# Shaping a nanobody against peptidyl-tRNA hydrolase

Our target is a peptidyl-tRNA hydrolase from a flowering plant, possibly a single domain of it: MNSFRYPSSNSKKVFVVRQDLKMGAGKIASQCAHAATGMYSELMQSNRYVLRQWELCGQAKIVVTCKNQQEMNKLKDAAESIGLPTFTVADAGRTQVSAGSKTVLAIGPGNKSAVDSVTGKQRLL

Our starting nanobody is: QVQLVESGGGLVQPGRSLRLSCAASGYSISDYHMAWYRQAPGKQRELVASISPSGKAYYADSVKGRFTISRDNGKNTVYLQMNSLKPEDTAVYYCNVPVYGYWGQGTQVTVSS

The predicted pose of the binder on its target:
């Protein structure tokens, strides 16, 4: 093993849940599960290295909140600005308007310092 | 083996300029976002600027309009041009590959008041 495995020892993934939607615990859990599987599926095709590093770190996951759609958009933009993968869950069939409510944003996996630079001020759920 | 080496820091008077460089080796920056972070004494490390592989830049509000990030993929180097420096800009500046977490050793920038 070379000493370089260093990024892999500190990888994490964050789920951002909108507080303003006032989702119950079961809904939050299902939406986060959608985010997790959706991001995993995308990374299996686009960047297996990042996914592998996160798996080697024990698949660290945390759930935080944001106030509203505007704040979620800012977090998504910030994550993308430094190249972190993102995945957004839209509620299918719950909202009858256009794209449906964006319920959960997954950020990462990626290096802990990078993820924290985007979400470190968010409150844990 | 990946190395990021920052240079260009120093002591300057308020209102002056510095240009930081980050030379990468063992790793091609061409396909990846690169970033500058800074850490002032007693504070957490904060994002200053980032730049996409295609050259799209992002800036923290505190430096917008004063700092410019750029990249030269041919030289495998990222730059931070810092104009109109303020005492609040005093920090150790780090170059970074955010997704993978490669960090340099940092370069000290001190703006004396």
């Amino acid at each position: 093993m070379n000493s370089f495995r260093y990024p892999s020892s500190n990888s994490k993934k964050v789920f951002v849940v909108r507080q303003d939607l006032k989702m119950g615990a079961g809904k939050i859990a299902s939406q986060c599960a959608h985010a997790a599987t959706g991001m995993y599926s995308e990374l299996m095709q686009s960047n297996r290295y990042v996914l592998r590093q996160w798996e080697l770190c024990g698949q660290a996951k945390i759930v935080v909140t944001c106030k509203n759609q505007q704040e979620m958009n800012k977090l998504k933009d910030a994550a993308e600005s430094i190249g972190l993968p993102t995945f957004t869950v839209a509620d299918a069939g719950r909202t009858q308007v256009s794209a449906g409510s964006k319920t959960v944003l997954a950020i990462g996996p990626g290096n802990k310092s990078a993820v924290d630079s985007v979400t470190g001020k968010q409150r844990l759920l | 083996q990946v190395q990021l080496v920052e240079s260009g820091g120093g002591l300057v008077q308020p209102g002056r300029s510095l240009r930081l460089s980050c030379a990468a080796s063992g790793y091609s920056i061409s396909d990846y976002h690169m970033a500058w972070y800074r850490q002032a004494p007693g504070k957490q490390r904060e994002l200053v600027a980032s730049i996409s592989p295609s050259g799209k830049a992002y800036y923290a509000d505190s430096v917008k309009g004063r700092f410019t990030i750029s990249r030269d993929n041919g030289k495998n180097t990222v730059y931070l041009q810092m104009n109109s420096l303020k005492p609040e800009d005093t920090a150790v500046y780090y170059c970074n590959v955010p997704v993978y977490g490669y960090w340099g050793q940092g370069t000290q920038v001190t703006v004396s008041s």

The site has three main parts. Target residues E80 to L84 form a helix end and loop, met by binder H33, L47, S50, Y58, P98 and V99. Target N111 to S117 meet the binder's Y37, V99 and W103. Finally, target Y49, V50 and the N-terminal loop lie against binder V2, Y100 and Y102.

Numbering is sequential along each chain and follows no antibody scheme. All structures and binding effects here are computed, not measured, and could be mistaken. Each design is compared with its parent, the best design so far.

## 1. S50K

We evaluate S50K, in CDR2, and it is predicted to bind far more weakly than the parent. The serine hydrogen bonds to the backbone of target S81. With lysine, no reliable pose emerges, perhaps because a long, charged chain cannot fit so near the helix. We keep serine.

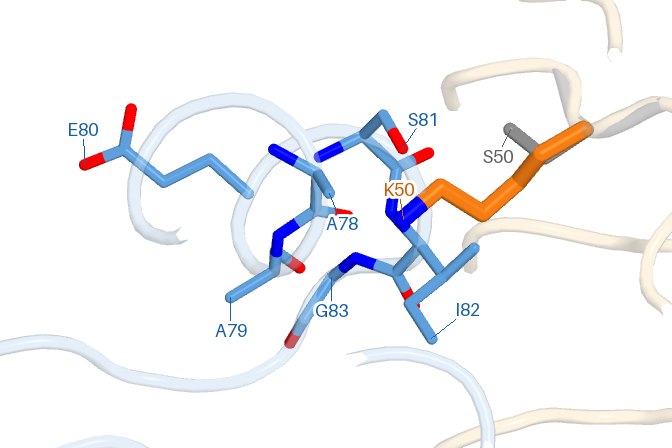
S50K laid onto the parent's pose near target S81 and I82, with the old side chain gray, the new one orange and target residues blue. These views use one predicted model apiece and draw its polar contacts as dashes; the description keeps to bonds found in a majority of the models.

## 2. P98N

For P98N, in CDR3, predicted binding is steady. Proline rests against target I82, while asparagine hydrogen bonds to that residue's backbone, touches A114 and bonds to N111 through its own backbone. But the pose shifts, and the binder loses its hydrogen bonds to target E80 and S81. The trade seems to cancel out, and proline stays.

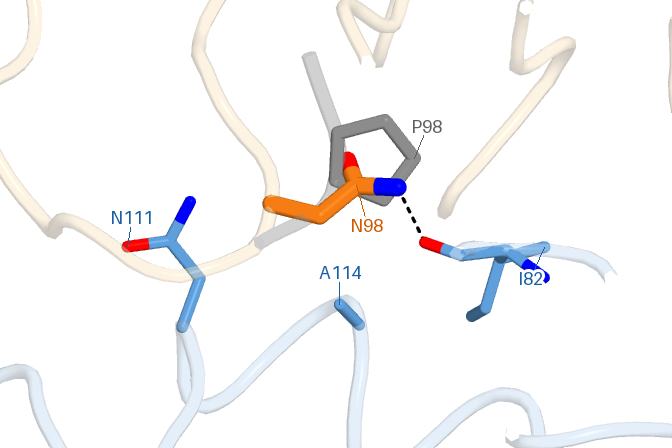
P98N with target I82, N111 and A114.

## 3. V99Y

For the binder carrying V99Y, predicted association is strongly disfavored relative to the parent. This CDR3 valine sits against target G83 and L84 and shares a backbone hydrogen bond with N111. Tyrosine leaves the placement uncertain, which suggests little room for a ring.

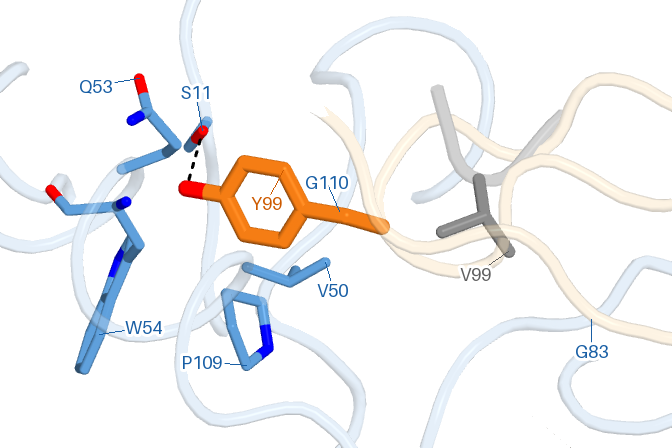
V99Y with target V50, Q53, W54 and P109.

## 4. V99W

The short version for V99W: worse predicted binding. Valine's fit against target G83 and L84 again gives way to an unreliable pose. Tryptophan is larger than tyrosine yet costs less, so size cannot be the whole story. Valine remains.

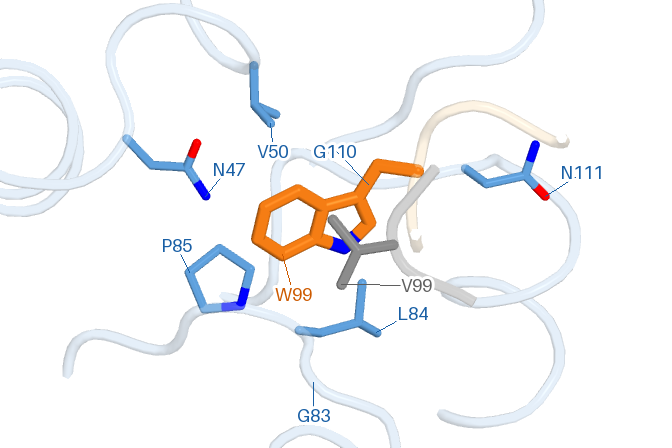
V99W with target V50, L84, P85 and N111.

## 5. H33R

H33R modifies CDR1, and predicted affinity falls sharply. Histidine hydrogen bonds to the backbone of target E80 and leans on I82 and G83. Arginine yields no convincing complex, plausibly because it is too long and flexible for this close approach.

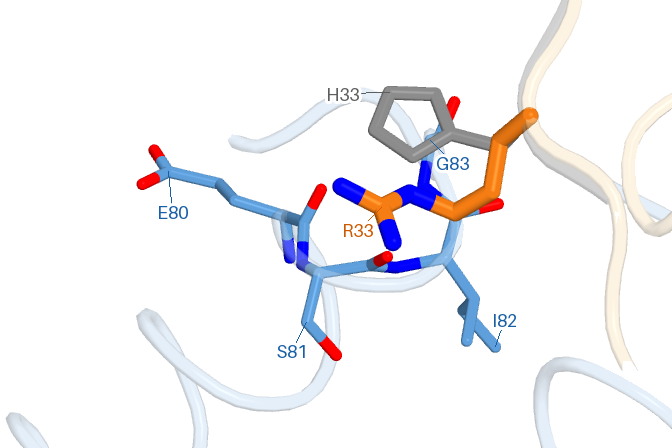
H33R laid onto the parent's pose beside target E80 to G83.

## 6. Y32L/S54E

So, Y32L/S54E versus the parent: they are predicted to bind about the same. Neither position, in CDR1 and CDR2 respectively, holds a lasting target contact before or after, which may explain the indifference. Binder V99 trades target G83 for V50. Neither mutation is carried forward.

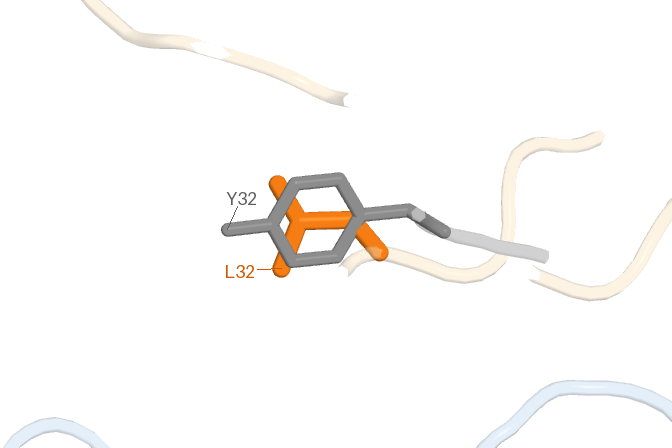
Y32L, with no target residue near enough to draw.

## 7. H33T

We evaluate H33T, and this binder is predicted to bind more strongly than the parent. Threonine gives up the hydrogen bond to target E80 but still meets I82 and G83. The pose shifts, with binder V2 leaving target F4 and binder V99 leaving G83. These losses do not explain the gain, though they suggest the E80 bond is dispensable. This is our new parent.

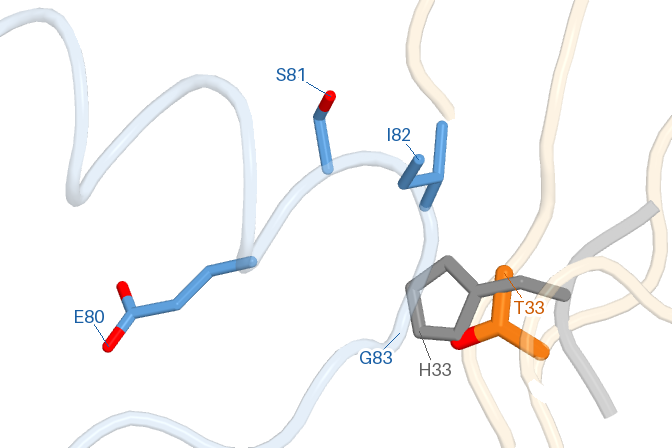
H33T with target E80, S81, I82 and G83.

## 8. Y58V/P98Y

For Y58V/P98Y, predicted binding is much lower. In the parent, CDR2's Y58 touches target S81 and CDR3's P98 touches I82; the variant cannot be placed with confidence. Losing one ring or crowding in the other could be responsible, and we cannot separate the two.

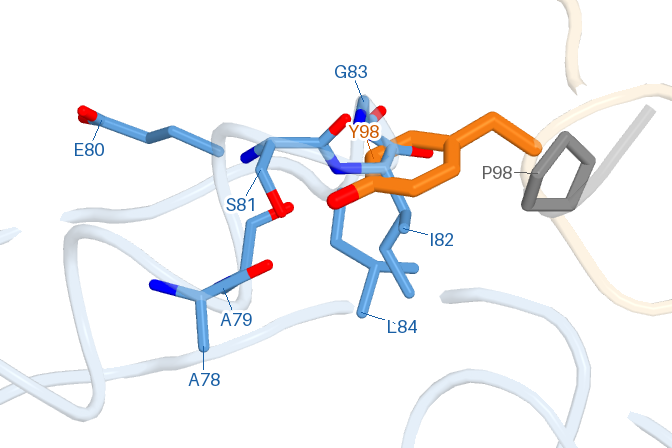
P98Y laid onto the parent's pose near target S81, I82 and L84.

## 9. P98H/Y100S

With P98H/Y100S, the computed association is heavily disfavored. The parent's P98 contacts target I82, while its Y100 hydrogen bonds to target N47 and lies against Y49 and V50. The variant has no dependable pose. Replacing proline may loosen CDR3, and serine offers far less packing surface, so either could matter.

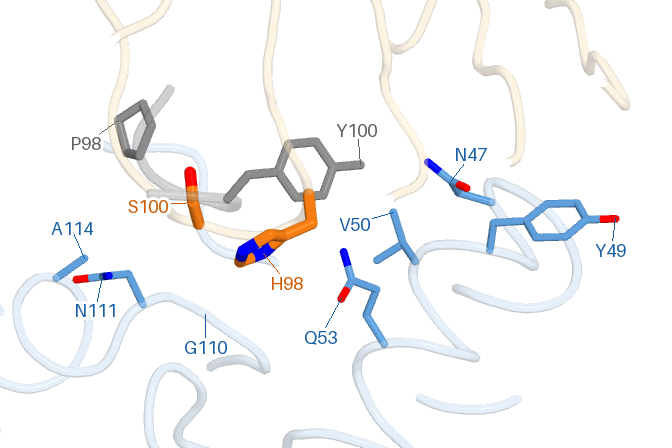
P98H/Y100S with target N47, Y49, V50 and N111.

## 10. T33A/P98L

In short, T33A/P98L is expected to bind far worse. Both original residues touch target I82, and threonine also meets G83; afterward, the interface is unresolved. Every paired mutation involving binder P98 has now fared badly, which hints that bulk is unwelcome there, although none isolates that effect.

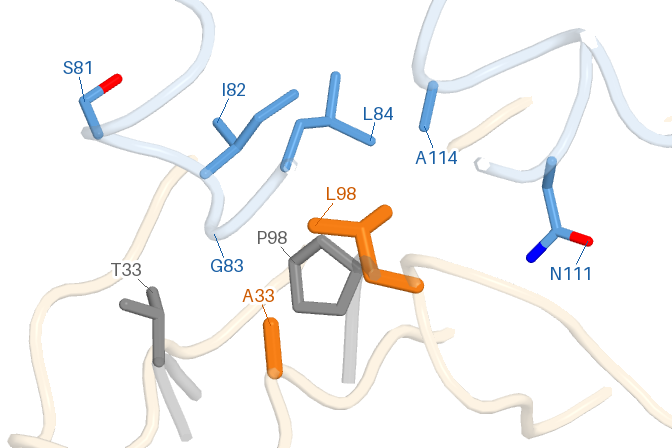
T33A/P98L with target I82, G83, N111 and A114.

## 11. V99Y

V99Y now modifies the parent carrying T33, and predicted affinity falls steeply. Here valine touches target V50 and keeps its backbone bond to N111. Tyrosine again gives no trustworthy arrangement, so the shifted pose apparently makes a ring no easier to house.

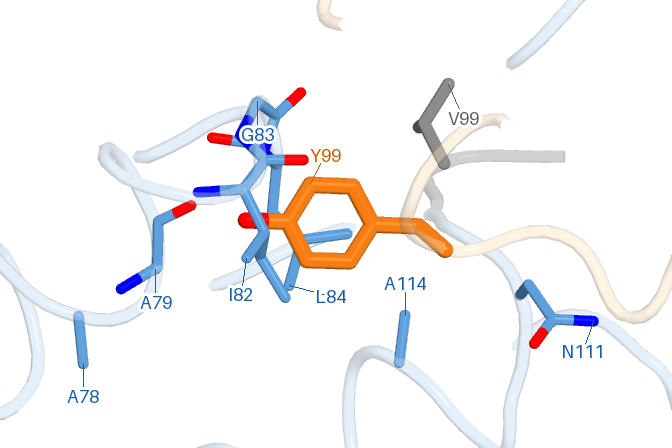
V99Y laid onto the parent's pose near target I82, L84 and N111.

## 12. G101D

So, G101D versus the parent: the variant is predicted to bind tighter. This CDR3 glycine only grazes target N111, whereas aspartate rests against N10 and N111 and hydrogen bonds to the N10 backbone. A short hydrogen bond acceptor seems well suited to these polar loops.

The pose also moves. The binder's framework Y37 now hydrogen bonds to target N111 and touches S113, and the backbone of binder R45 bonds to S113. Binder P98 leaves target I82, and binder V99 loses its backbone bond to N111. We carry D101 forward.

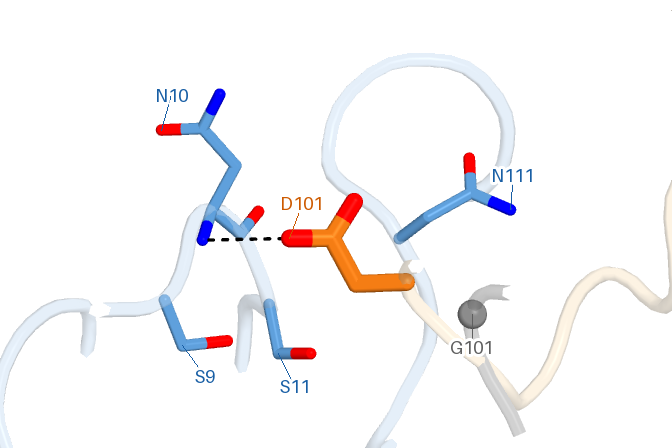
G101D with target S9, N10, S11 and N111, the old binder laid onto the new pose.

## 13. Y58F

We evaluate Y58F, which is modelled to bind about as strongly as the parent. Tyrosine now contacts target I82, and phenylalanine contacts both S81 and I82. Elsewhere, binder R45, L47 and V99 lose contacts with target S113, A114 and V50, respectively. The hydroxyl appears unnecessary, but with no gain, tyrosine stays.

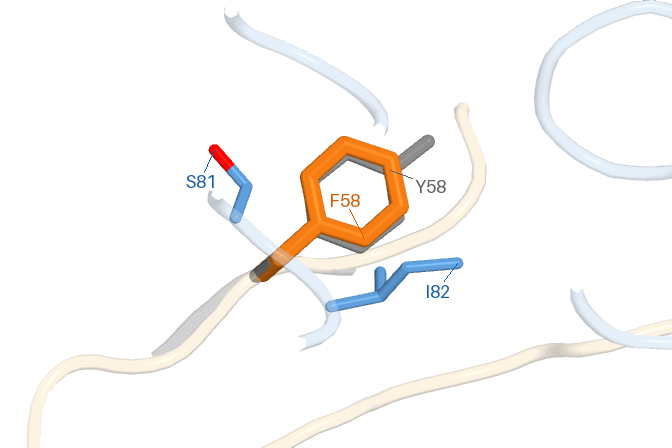
Y58F with target S81 and I82.

## 14. S50K/Y100W

For S50K/Y100W, computed binding is far lower. Binder S50 bonds to the target's S81 backbone and touches I82, while binder Y100 covers target Y49 and V50 and bonds to N111 through its backbone. No credible pose survives. Lysine alone was very costly earlier, so we learn little about tryptophan.

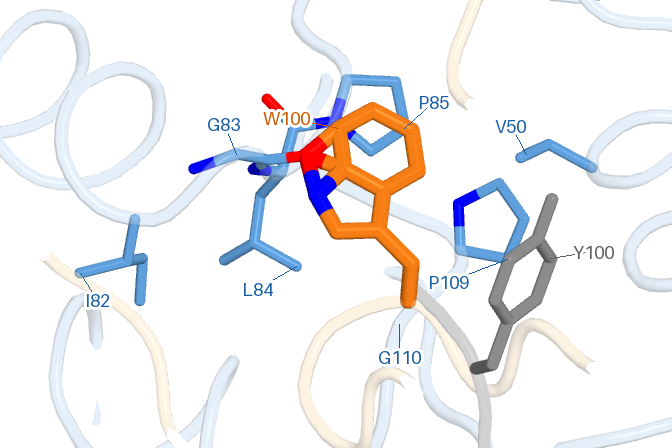
Y100W with target V50, L84, P85 and P109.

## 15. T33E

For the binder carrying T33E, association is predicted to be strongly disfavored. Threonine sits on target I82 and G83, and glutamate leaves the docking in doubt. A negative charge probably suits neither the nonpolar isoleucine nor the carbonyl oxygens exposed where a helix ends.

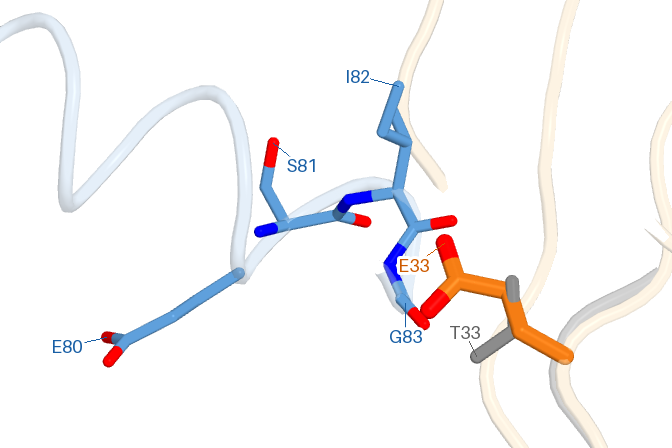
T33E laid onto the parent's pose beside target E80 to G83.

## 16. D101Q

The short version for D101Q: much worse predicted binding. Aspartate engages target N10 and N111, while glutamine produces no clear binding mode. It is both longer and neutral, so reach, charge or both may matter. Polarity alone seems insufficient.

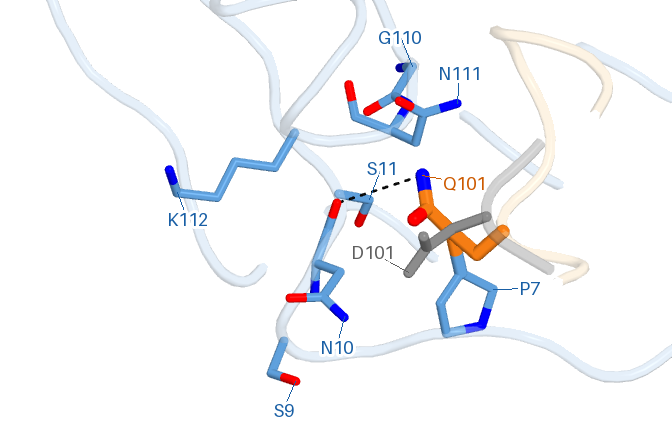
D101Q with target S9, N10, N111 and K112.

## 17. S50G

S50G removes a CDR2 side chain, and predicted affinity holds steady. Serine's hydrogen bond to target S81 and its contact with I82 disappear, while binder Y37 gains packing against target N111. Serine stays, but lysine's earlier penalty now looks more like a matter of bulk or charge than of a missing bond.

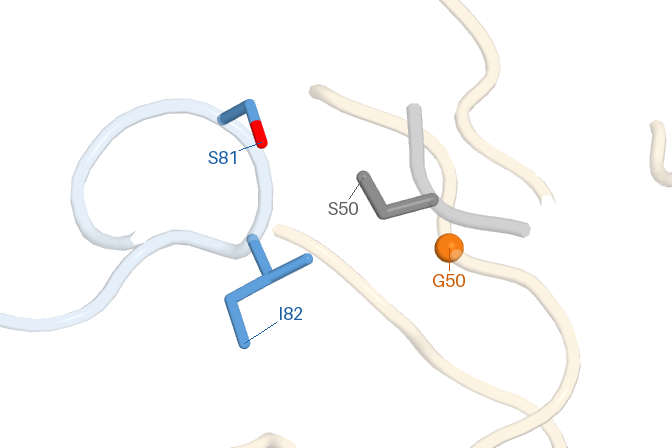
S50G with target S81 and I82.

## 18. V97T

So, V97T versus the parent: the variant is expected to bind tighter. This CDR3 mutation swaps a methyl for a hydroxyl while keeping the branched shape. Both residues merely brush target N111, so the contacts do not explain the improvement. T97 joins the parent.

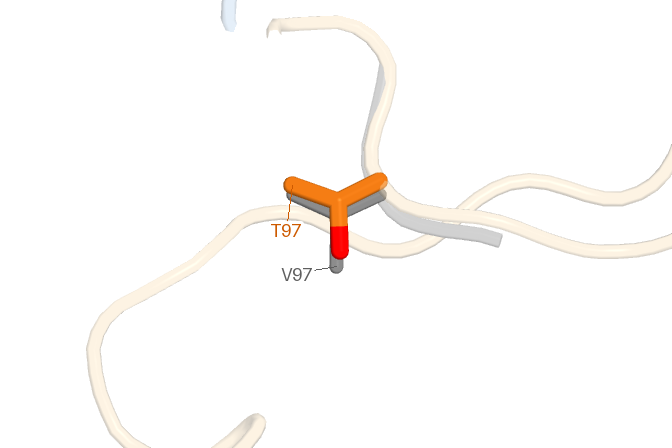
V97T, with no target residue close enough to show.

## 19. Y32W/T33F

We evaluate Y32W/T33F, and this binder is predicted to bind more strongly than the parent. Binder Y32 only skims target N47 and V50, whereas tryptophan settles against both, and against Y49. Phenylalanine keeps threonine's contacts with target I82 and G83 and adds S81.

Binder D101 regains its bond to the target's N10 backbone, which had lapsed in the parent. Meanwhile, binder Y58 leaves target I82, and binder Y102 loses a hydrogen bond to target Y49. Broader aromatic packing across CDR1 plausibly helps, but neither mutation can claim the credit alone. We keep both.

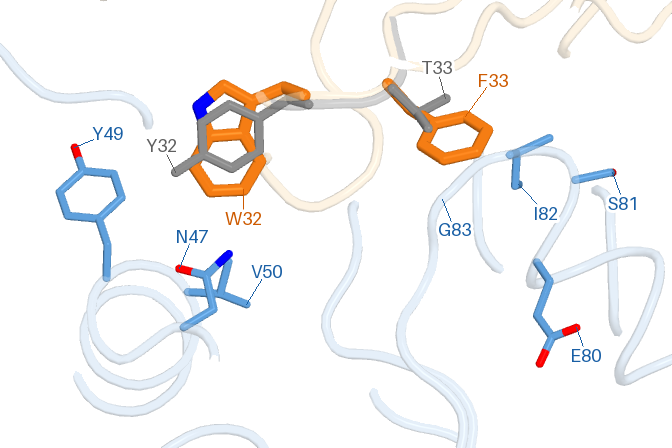
Y32W/T33F with target N47, Y49, V50, S81, I82 and G83.

## What this target wants

The best design overall carries Y32W/H33F/V97T/G101D, has a confidently modelled interface, and is predicted to bind far better than the start: QVQLVESGGGLVQPGRSLRLSCAASGYSISDWFMAWYRQAPGKQRELVASISPSGKAYYADSVKGRFTISRDNGKNTVYLQMNSLKPEDTAVYYCNTPVYDYWGQGTQVTVSS

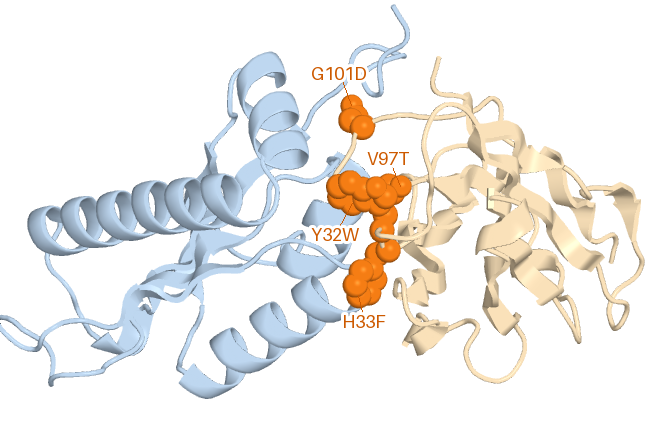
The whole final complex, with the target pale blue, the binder pale orange and the side chains that differ from the start as orange spheres.

In CDR1, the predictions favor an aromatic pair, with W32 against target N47, Y49 and V50, and F33 over target S81 to G83. Position 33 also accepts threonine, but both charged residues tried there fare very badly. Nearby, binder position 50 is best kept small, and position 58 accepts tyrosine or phenylalanine.

Target N111 is the polar hub of the modelled interface. It hydrogen bonds with binder Y37 and N96 and with the backbones of P98 and Y100, while framework Y37, R45 and W103 gather around target S113. The predictions favor aspartate at binder position 101, reaching the target's N10 backbone, and threonine at 97, for reasons the contacts leave open. They also favor a compact valine at 99, against target V50 and L84, and give no reason to replace P98, although asparagine is tolerated.

What the predictions advise against is charge at binder position 33, lysine at 50, large aromatics at 99, glutamine at 101 and, less certainly, bulky residues at 98.